A binder to the cytochrome P460 domain-containing protein of Allomeiothermus silvanus faces a chemically mixed site. Nonpolar side chains, which favor burial, lie among charged groups and loop backbone, which need polar partners once water is displaced.

The target sequence: MFAQRRWILAGLSLLAPVLAQVVTKFPFGGDYRKELVQYATVERPDGKSRDIYISKAAVEAVRKGEPIPVGTVIAIDLHTASYSHGNYQKDAQGLWVRAQDDPYLHVLAKVPGEGSKAWVFGAFDPTTGQPEPGSSLPSDCFECHRSALATDMVHTFDQLVRFAHSGRVQRVYCNQPGRQLCGFVSIGDTP

The starting design, an 88-residue minibinder: MSEKEKLRKKVEKFFKKLGKELKEKDEKAMQYIQMAYYTIKEVDDLTLEMYELHLKRAIKFSKENNLEDYAKEAEKYLKEARKEFKKQ

All structures, and all verdicts on binding, came from computation rather than experiment. The binder's second helix ran from the target's Glu114, past its Gly65–Pro67 loop, to the helix bearing Phe157, Asp158, Arg162 and His165. Each variant was compared with the parent sequence, the best design up to that point.

## Variant 1

Mutating Gln31 to Trp and Arg57 to Ala gave a far poorer predicted binder. In the second helix, Gln31 had rested against target Pro67; from the third, Arg57 had hydrogen-bonded to the backbone of target Gly65. The variant could not be placed reliably, leaving the cause unresolved.

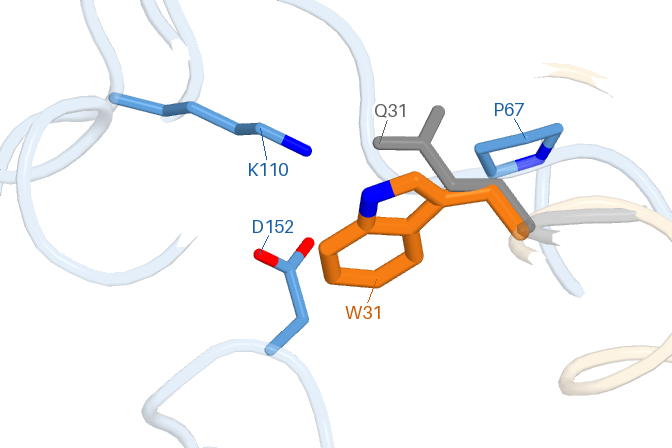
Gln31 to Trp, overlaid on the parent's pose near Pro67, Lys110 and Asp152, with the old side chain gray, the new one orange and target residues blue. Each close-up shows one of several predicted models, with close polar atoms joined by dashes; some don't hold up in repeat predictions, and the text doesn't count them.

## Variant 2

With Glu27 to Tyr and Val43 to Asp, computed binding went down. Tyr27 removed a negative charge beside target Glu114 and hydrogen-bonded to the Gly115 backbone, while Asp43, in the loop after the second helix, hydrogen-bonded to target His165. However, binder Glu42 lost contact with target Val161. The new bonds may not have repaid the cost of desolvating an aspartate.

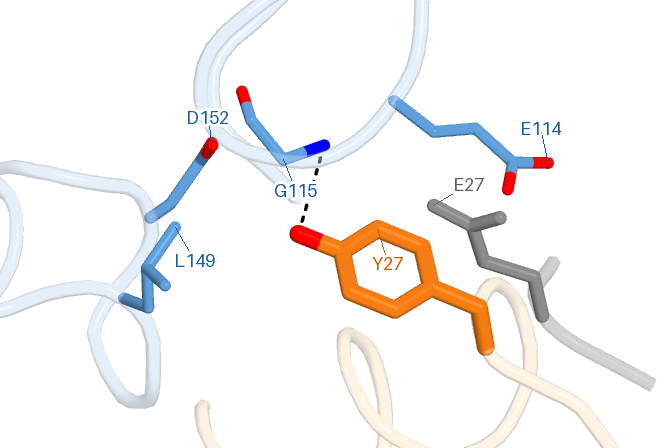
Glu27 to Tyr, with target Glu114, Gly115, Leu149 and Asp152.

## Variant 3

The variant carrying Glu27 to Asn and Arg57 to Leu was predicted to bind much more weakly. Asparagine removed the charge near target Glu114, and leucine could not reproduce arginine's hydrogen bond to Gly65. No dependable binding geometry emerged to distinguish their effects.

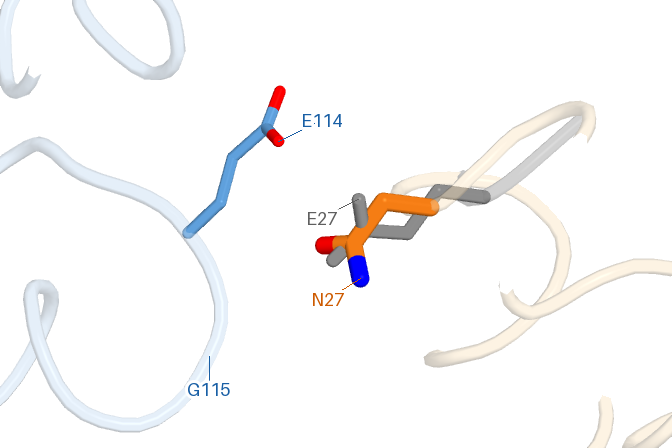
Glu27 to Asn, with target Glu114 and Gly115.

## Variant 4

Met35 to Thr, together with Glu42 to Trp, produced a better predicted binder. Midway along the second helix, Thr35 gave up methionine's reach to target Val62 and Phe157 but hydrogen-bonded to the Glu66 backbone. At the helix's end, Glu42 had paired with target Arg162 while lying close to the similarly charged Asp158. Trp42 lay against both, hydrogen-bonding to Asp158 and, through its backbone, to Arg162.

Exchanging repulsion for a hydrogen bond plausibly helped, although binder Lys41 lost its salt bridge to Asp158. Binder Met50 also gained contact with target His165. Both mutations entered the parent sequence.

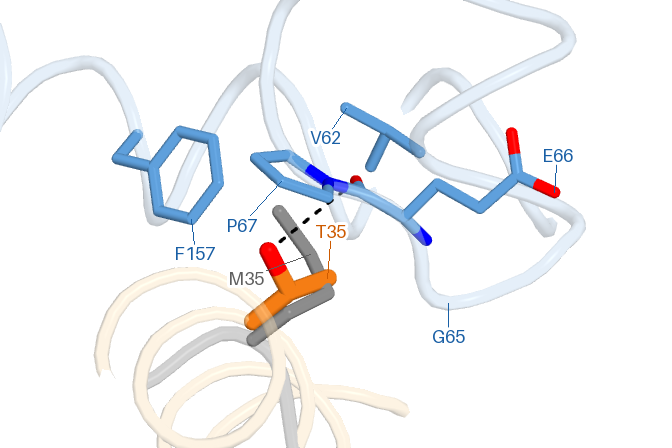
Met35 to Thr, with target Val62, Gly65, Glu66, Pro67 and Phe157.

## Variant 5

After Thr35 to Val and Tyr38 to Arg, the design was predicted to bind more tightly. Valine, shaped like threonine but nonpolar, surrendered the hydrogen bond to target Glu66 and touched Gly65 and Phe157. One turn along, Tyr38 had covered target Phe157, Asp158 and Val161; Arg38 retained the Phe157 contact and formed a salt bridge with Asp158. Arginine's long stem and charged tip seemed suited to these aromatic and acidic neighbors. Both mutations were carried forward.

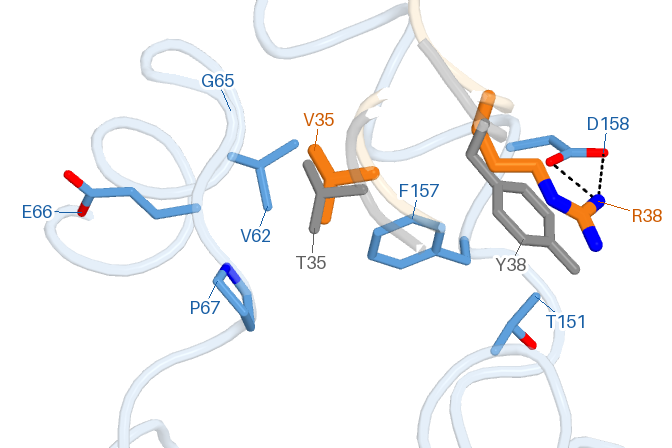
Thr35 to Val and Tyr38 to Arg, with target Gly65, Glu66, Phe157 and Asp158.

## Variant 6

Changing Trp42 to Phe and Val43 to Met sent computed binding sharply down. Phenylalanine lacks the indole NH, and the hydrogen bond to target Asp158 disappeared, as did the close fit against Arg162. Met43 still touched target His165, but binder Thr39 no longer did. Aromatic character alone may have been insufficient at position 42.

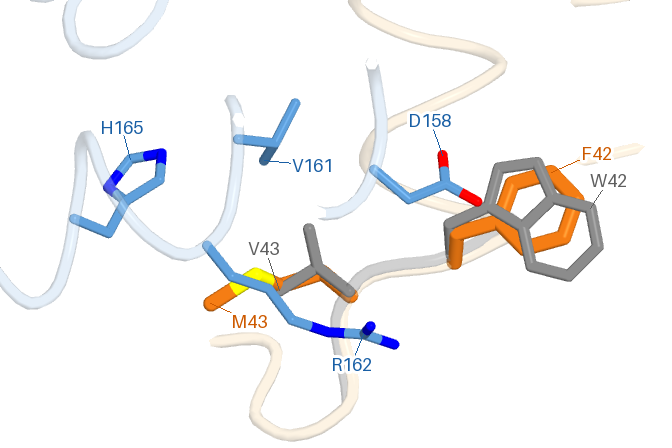
Trp42 to Phe and Val43 to Met near target Asp158, Arg162 and His165, with the parent overlaid on the new pose.

## Variant 7

Glu27 to Lys with Gln31 to Tyr left predicted binding about the same. Lys27 formed a salt bridge with target Glu114, and Tyr31 extended from Pro67 to Asp152. Elsewhere, binder Asp44 lost its salt bridge to Arg162, and Thr39 left His165, so gains and losses may have cancelled. The parent sequence was retained.

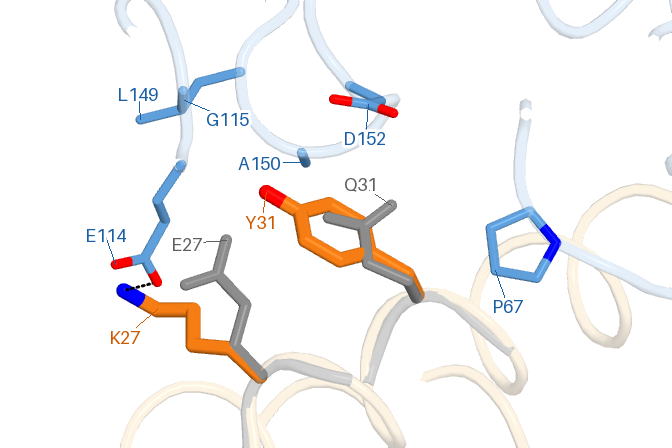
Gln31 to Tyr and Glu27 to Lys, with target Pro67, Glu114 and Asp152.

## Variant 8

The combination of Glu27 to Arg and Gln31 to Asn was equivalent by the score and was not adopted. Arg27 only grazed target Glu114 and Gly115, while Asn31 preserved the Pro67 contact. Binder Thr39 again left His165, which suggested that this contact was dispensable.

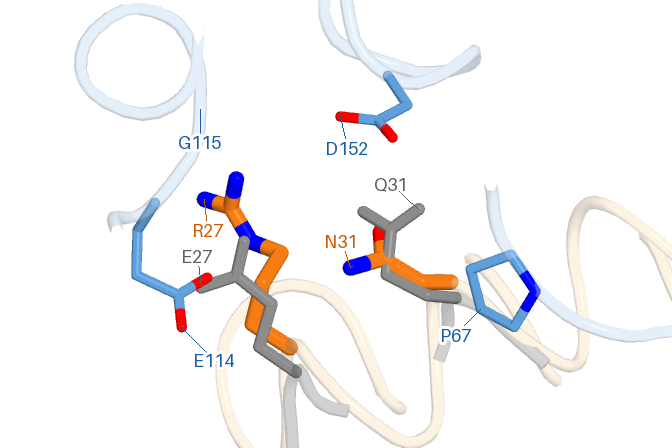
Glu27 to Arg and Gln31 to Asn, with target Pro67, Glu114 and Gly115.

## Variant 9

Mutating Asp44 to Glu and Leu53 to Tyr yielded a much poorer predicted binder. The loop residue Asp44 had paired with target Arg162, and Leu53, in the third helix, had leaned on target Lys64. Both replacements were larger, but without a trustworthy model of the complex, crowding remained conjecture.

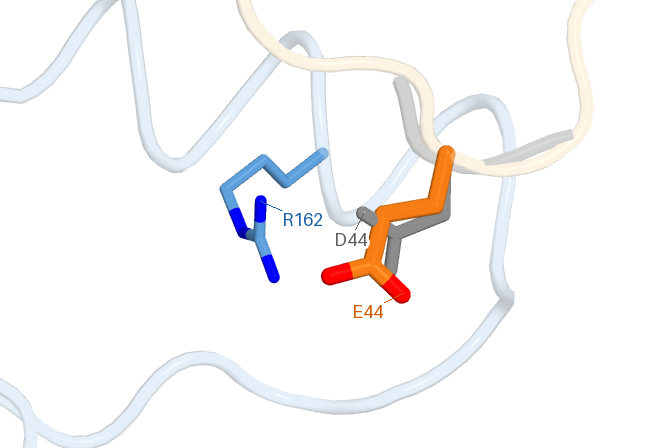
Asp44 to Glu near target Arg162, overlaid on the parent's pose.

## Variant 10

With Val35 to Ala and Asp44 to Glu, the design was predicted to bind far worse. Alanine no longer reached target Phe157 and merely brushed Gly65 and Glu66, whereas Glu44 kept the salt bridge to Arg162. Lost nonpolar contact was the likelier explanation, although Glu44 had now appeared in two weakened variants.

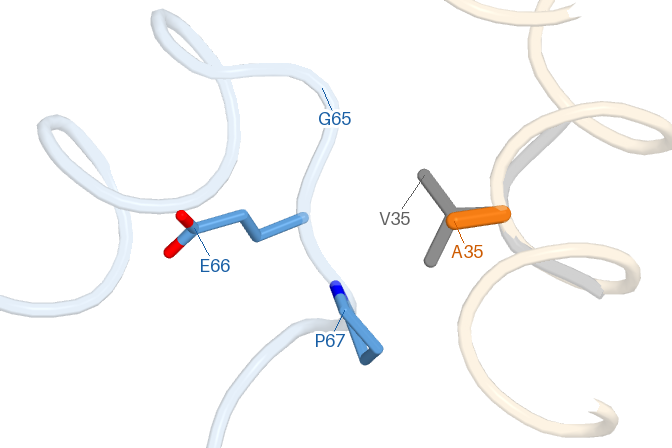
Val35 to Ala near target Gly65, Glu66 and Pro67, with the parent overlaid on the new pose.

## Variant 11

Tyr32 to Phe plus Thr39 to Met proved greatly inferior by the score. Both second-helix positions kept their target partners, Glu66 and Pro67 for Phe32 and His165 for Met39. Yet binder Trp42 lost its hydrogen bonds to Asp158 and Arg162, and Asp44 its salt bridge, even as Arg38 gained contacts. The longer methionine may have disturbed this neighboring polar network.

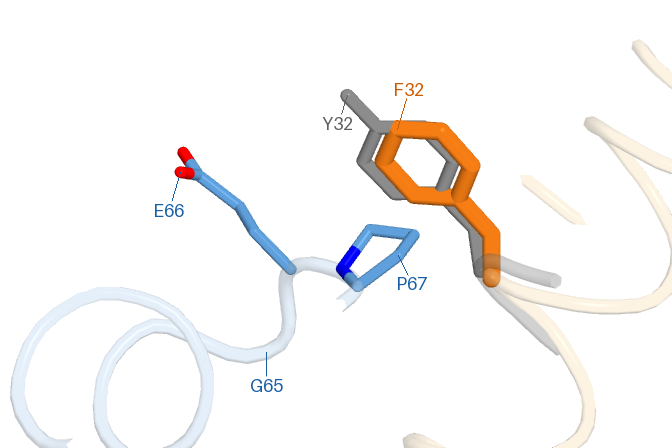
Tyr32 to Phe, with target Gly65, Glu66 and Pro67.

## Variant 12

Computed binding fell steeply with Gln34 to Tyr and Val35 to Thr. Gln34 had only skimmed target Ala150, and Tyr34 found no lasting partner. Thr35 lost Phe157 without recovering the Glu66 hydrogen bond seen in variant 4, so its hydroxyl probably went uncompensated in this setting.

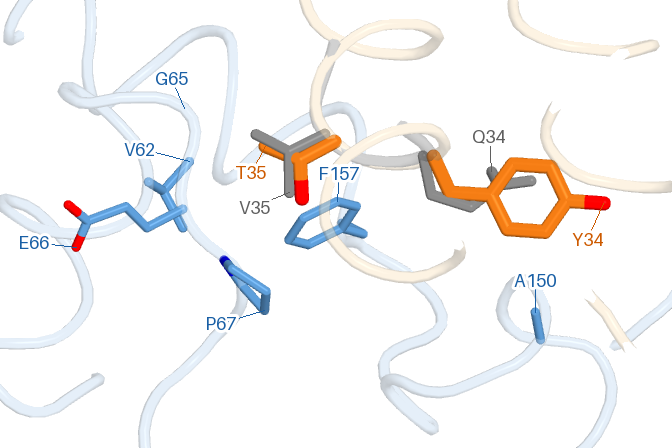
Val35 to Thr and Gln34 to Tyr, with target Gly65, Glu66, Ala150 and Phe157.

## Variant 13

Glu27 to Asn and Arg57 to Asp made little difference to predicted binding, and the parent sequence stood. Asn27 stayed against target Glu114. Asp57 gave up arginine's hydrogen bonds to the target's Lys64 and Gly65 backbone and its salt bridge with Glu66. The contacts did not explain this tolerance, though relief of repulsion at position 27 might have offset the loss.

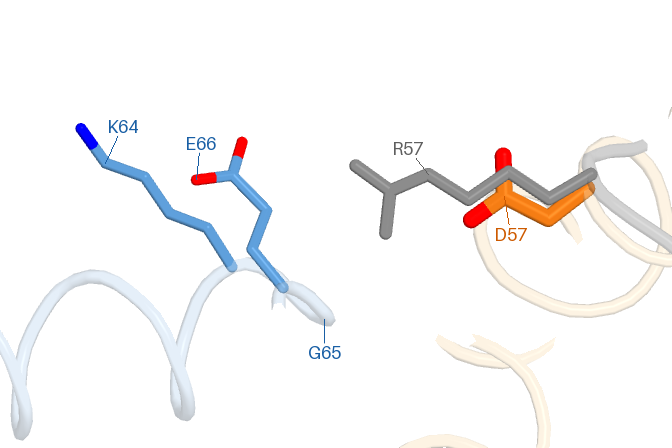
Arg57 to Asp, with target Lys64, Gly65 and Glu66.

## Variant 14

The variant with Glu27 to Val and Gln34 to Arg was a comparable predicted binder and was set aside. Val27 scarcely met target Glu114, and Arg34 lost the faint contact with Ala150. Both positions appeared peripheral.

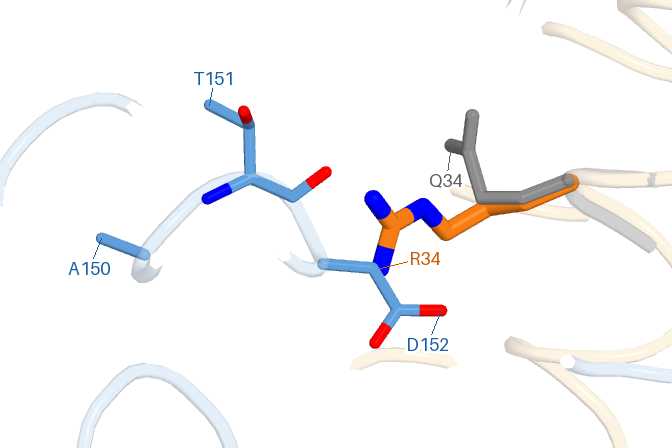
Gln34 to Arg, with target Ala150, Thr151 and Asp152.

## Variant 15

Mutating Val35 to Tyr and Tyr77 to Leu gave a design predicted to bind much more weakly. Tyr35 kept target Gly65 and Phe157 and added Glu66 and Pro67, but binder His54 lost Gly65, perhaps displaced by the ring's bulk. Position 77, in the fourth helix, had no persistent target contact before or after, though it could have affected the fold.

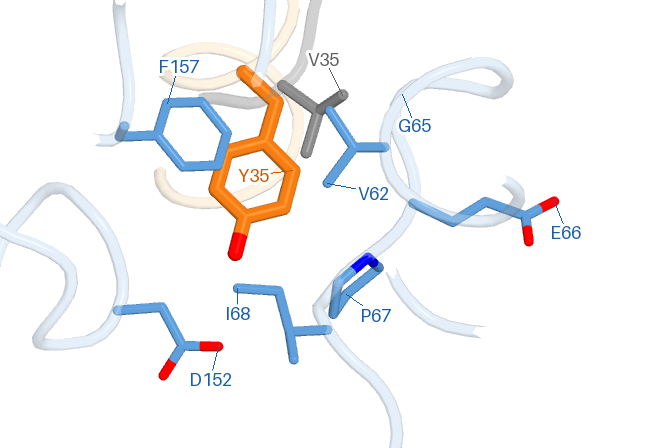
Val35 to Tyr, with target Gly65, Glu66, Pro67 and Phe157.

## Variant 16

Tyr32 to Thr with Arg57 to Glu was far inferior by the score. Thr32 lost the ring's broad contact with target Glu66 and Pro67, and Glu57 forfeited arginine's bonds to the same loop. Farther away, Trp42 and Asp44 lost their polar links to target Arg162. Because an acid at position 57 had been tolerated in variant 13, losing Tyr32 was the more suspect change.

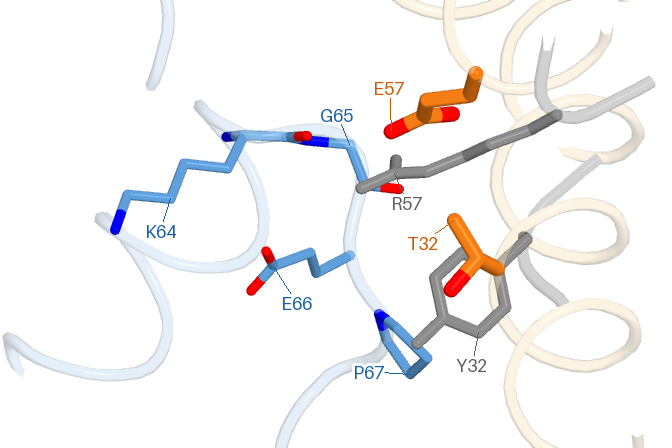
Arg57 to Glu and Tyr32 to Thr, with target Lys64, Gly65, Glu66 and Pro67.

## What the predictions favor

The best design was variant 5, which differed from the start by Met35 to Val, Tyr38 to Arg and Glu42 to Trp. It was predicted to bind far better than the start, with a confidently modelled interface.

Its sequence: MSEKEKLRKKVEKFFKKLGKELKEKDEKAMQYIQVAYRTIKWVDDLTLEMYELHLKRAIKFSKENNLEDYAKEAEKYLKEARKEFKKQ

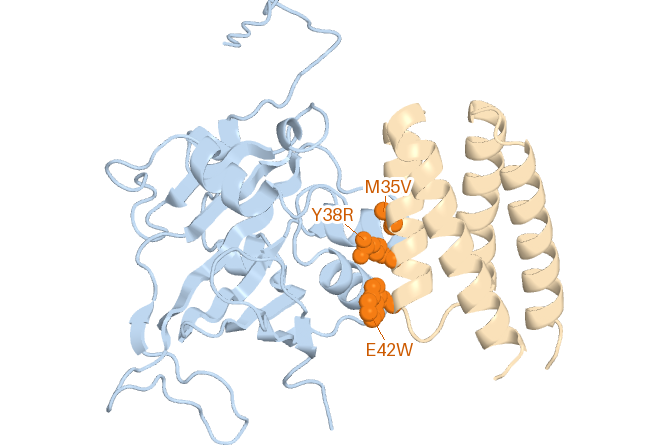
The final complex, with the target pale blue, the binder pale orange and the changed side chains as orange spheres.

Since mutations came in pairs, individual preferences remain inferences. The predictions favor an interface carried by the binder's second helix: a compact nonpolar residue at 35 against target Gly65 and Phe157, arginine at 38 spanning Phe157 and Asp158, and tryptophan at 42 offering Asp158 a hydrogen-bond donor. They also favor keeping Tyr32 over target Pro67 and Asp44 beside Arg162. Arg57 complemented the target's loop, although it proved replaceable once, and positions 27, 31 and 34 tolerated several substitutions.

The changes to avoid, all seen in poorer predicted binders, are alanine or tyrosine at 35, threonine there without its hydrogen bond, phenylalanine at 42, and longer side chains at 39, 43 or 44.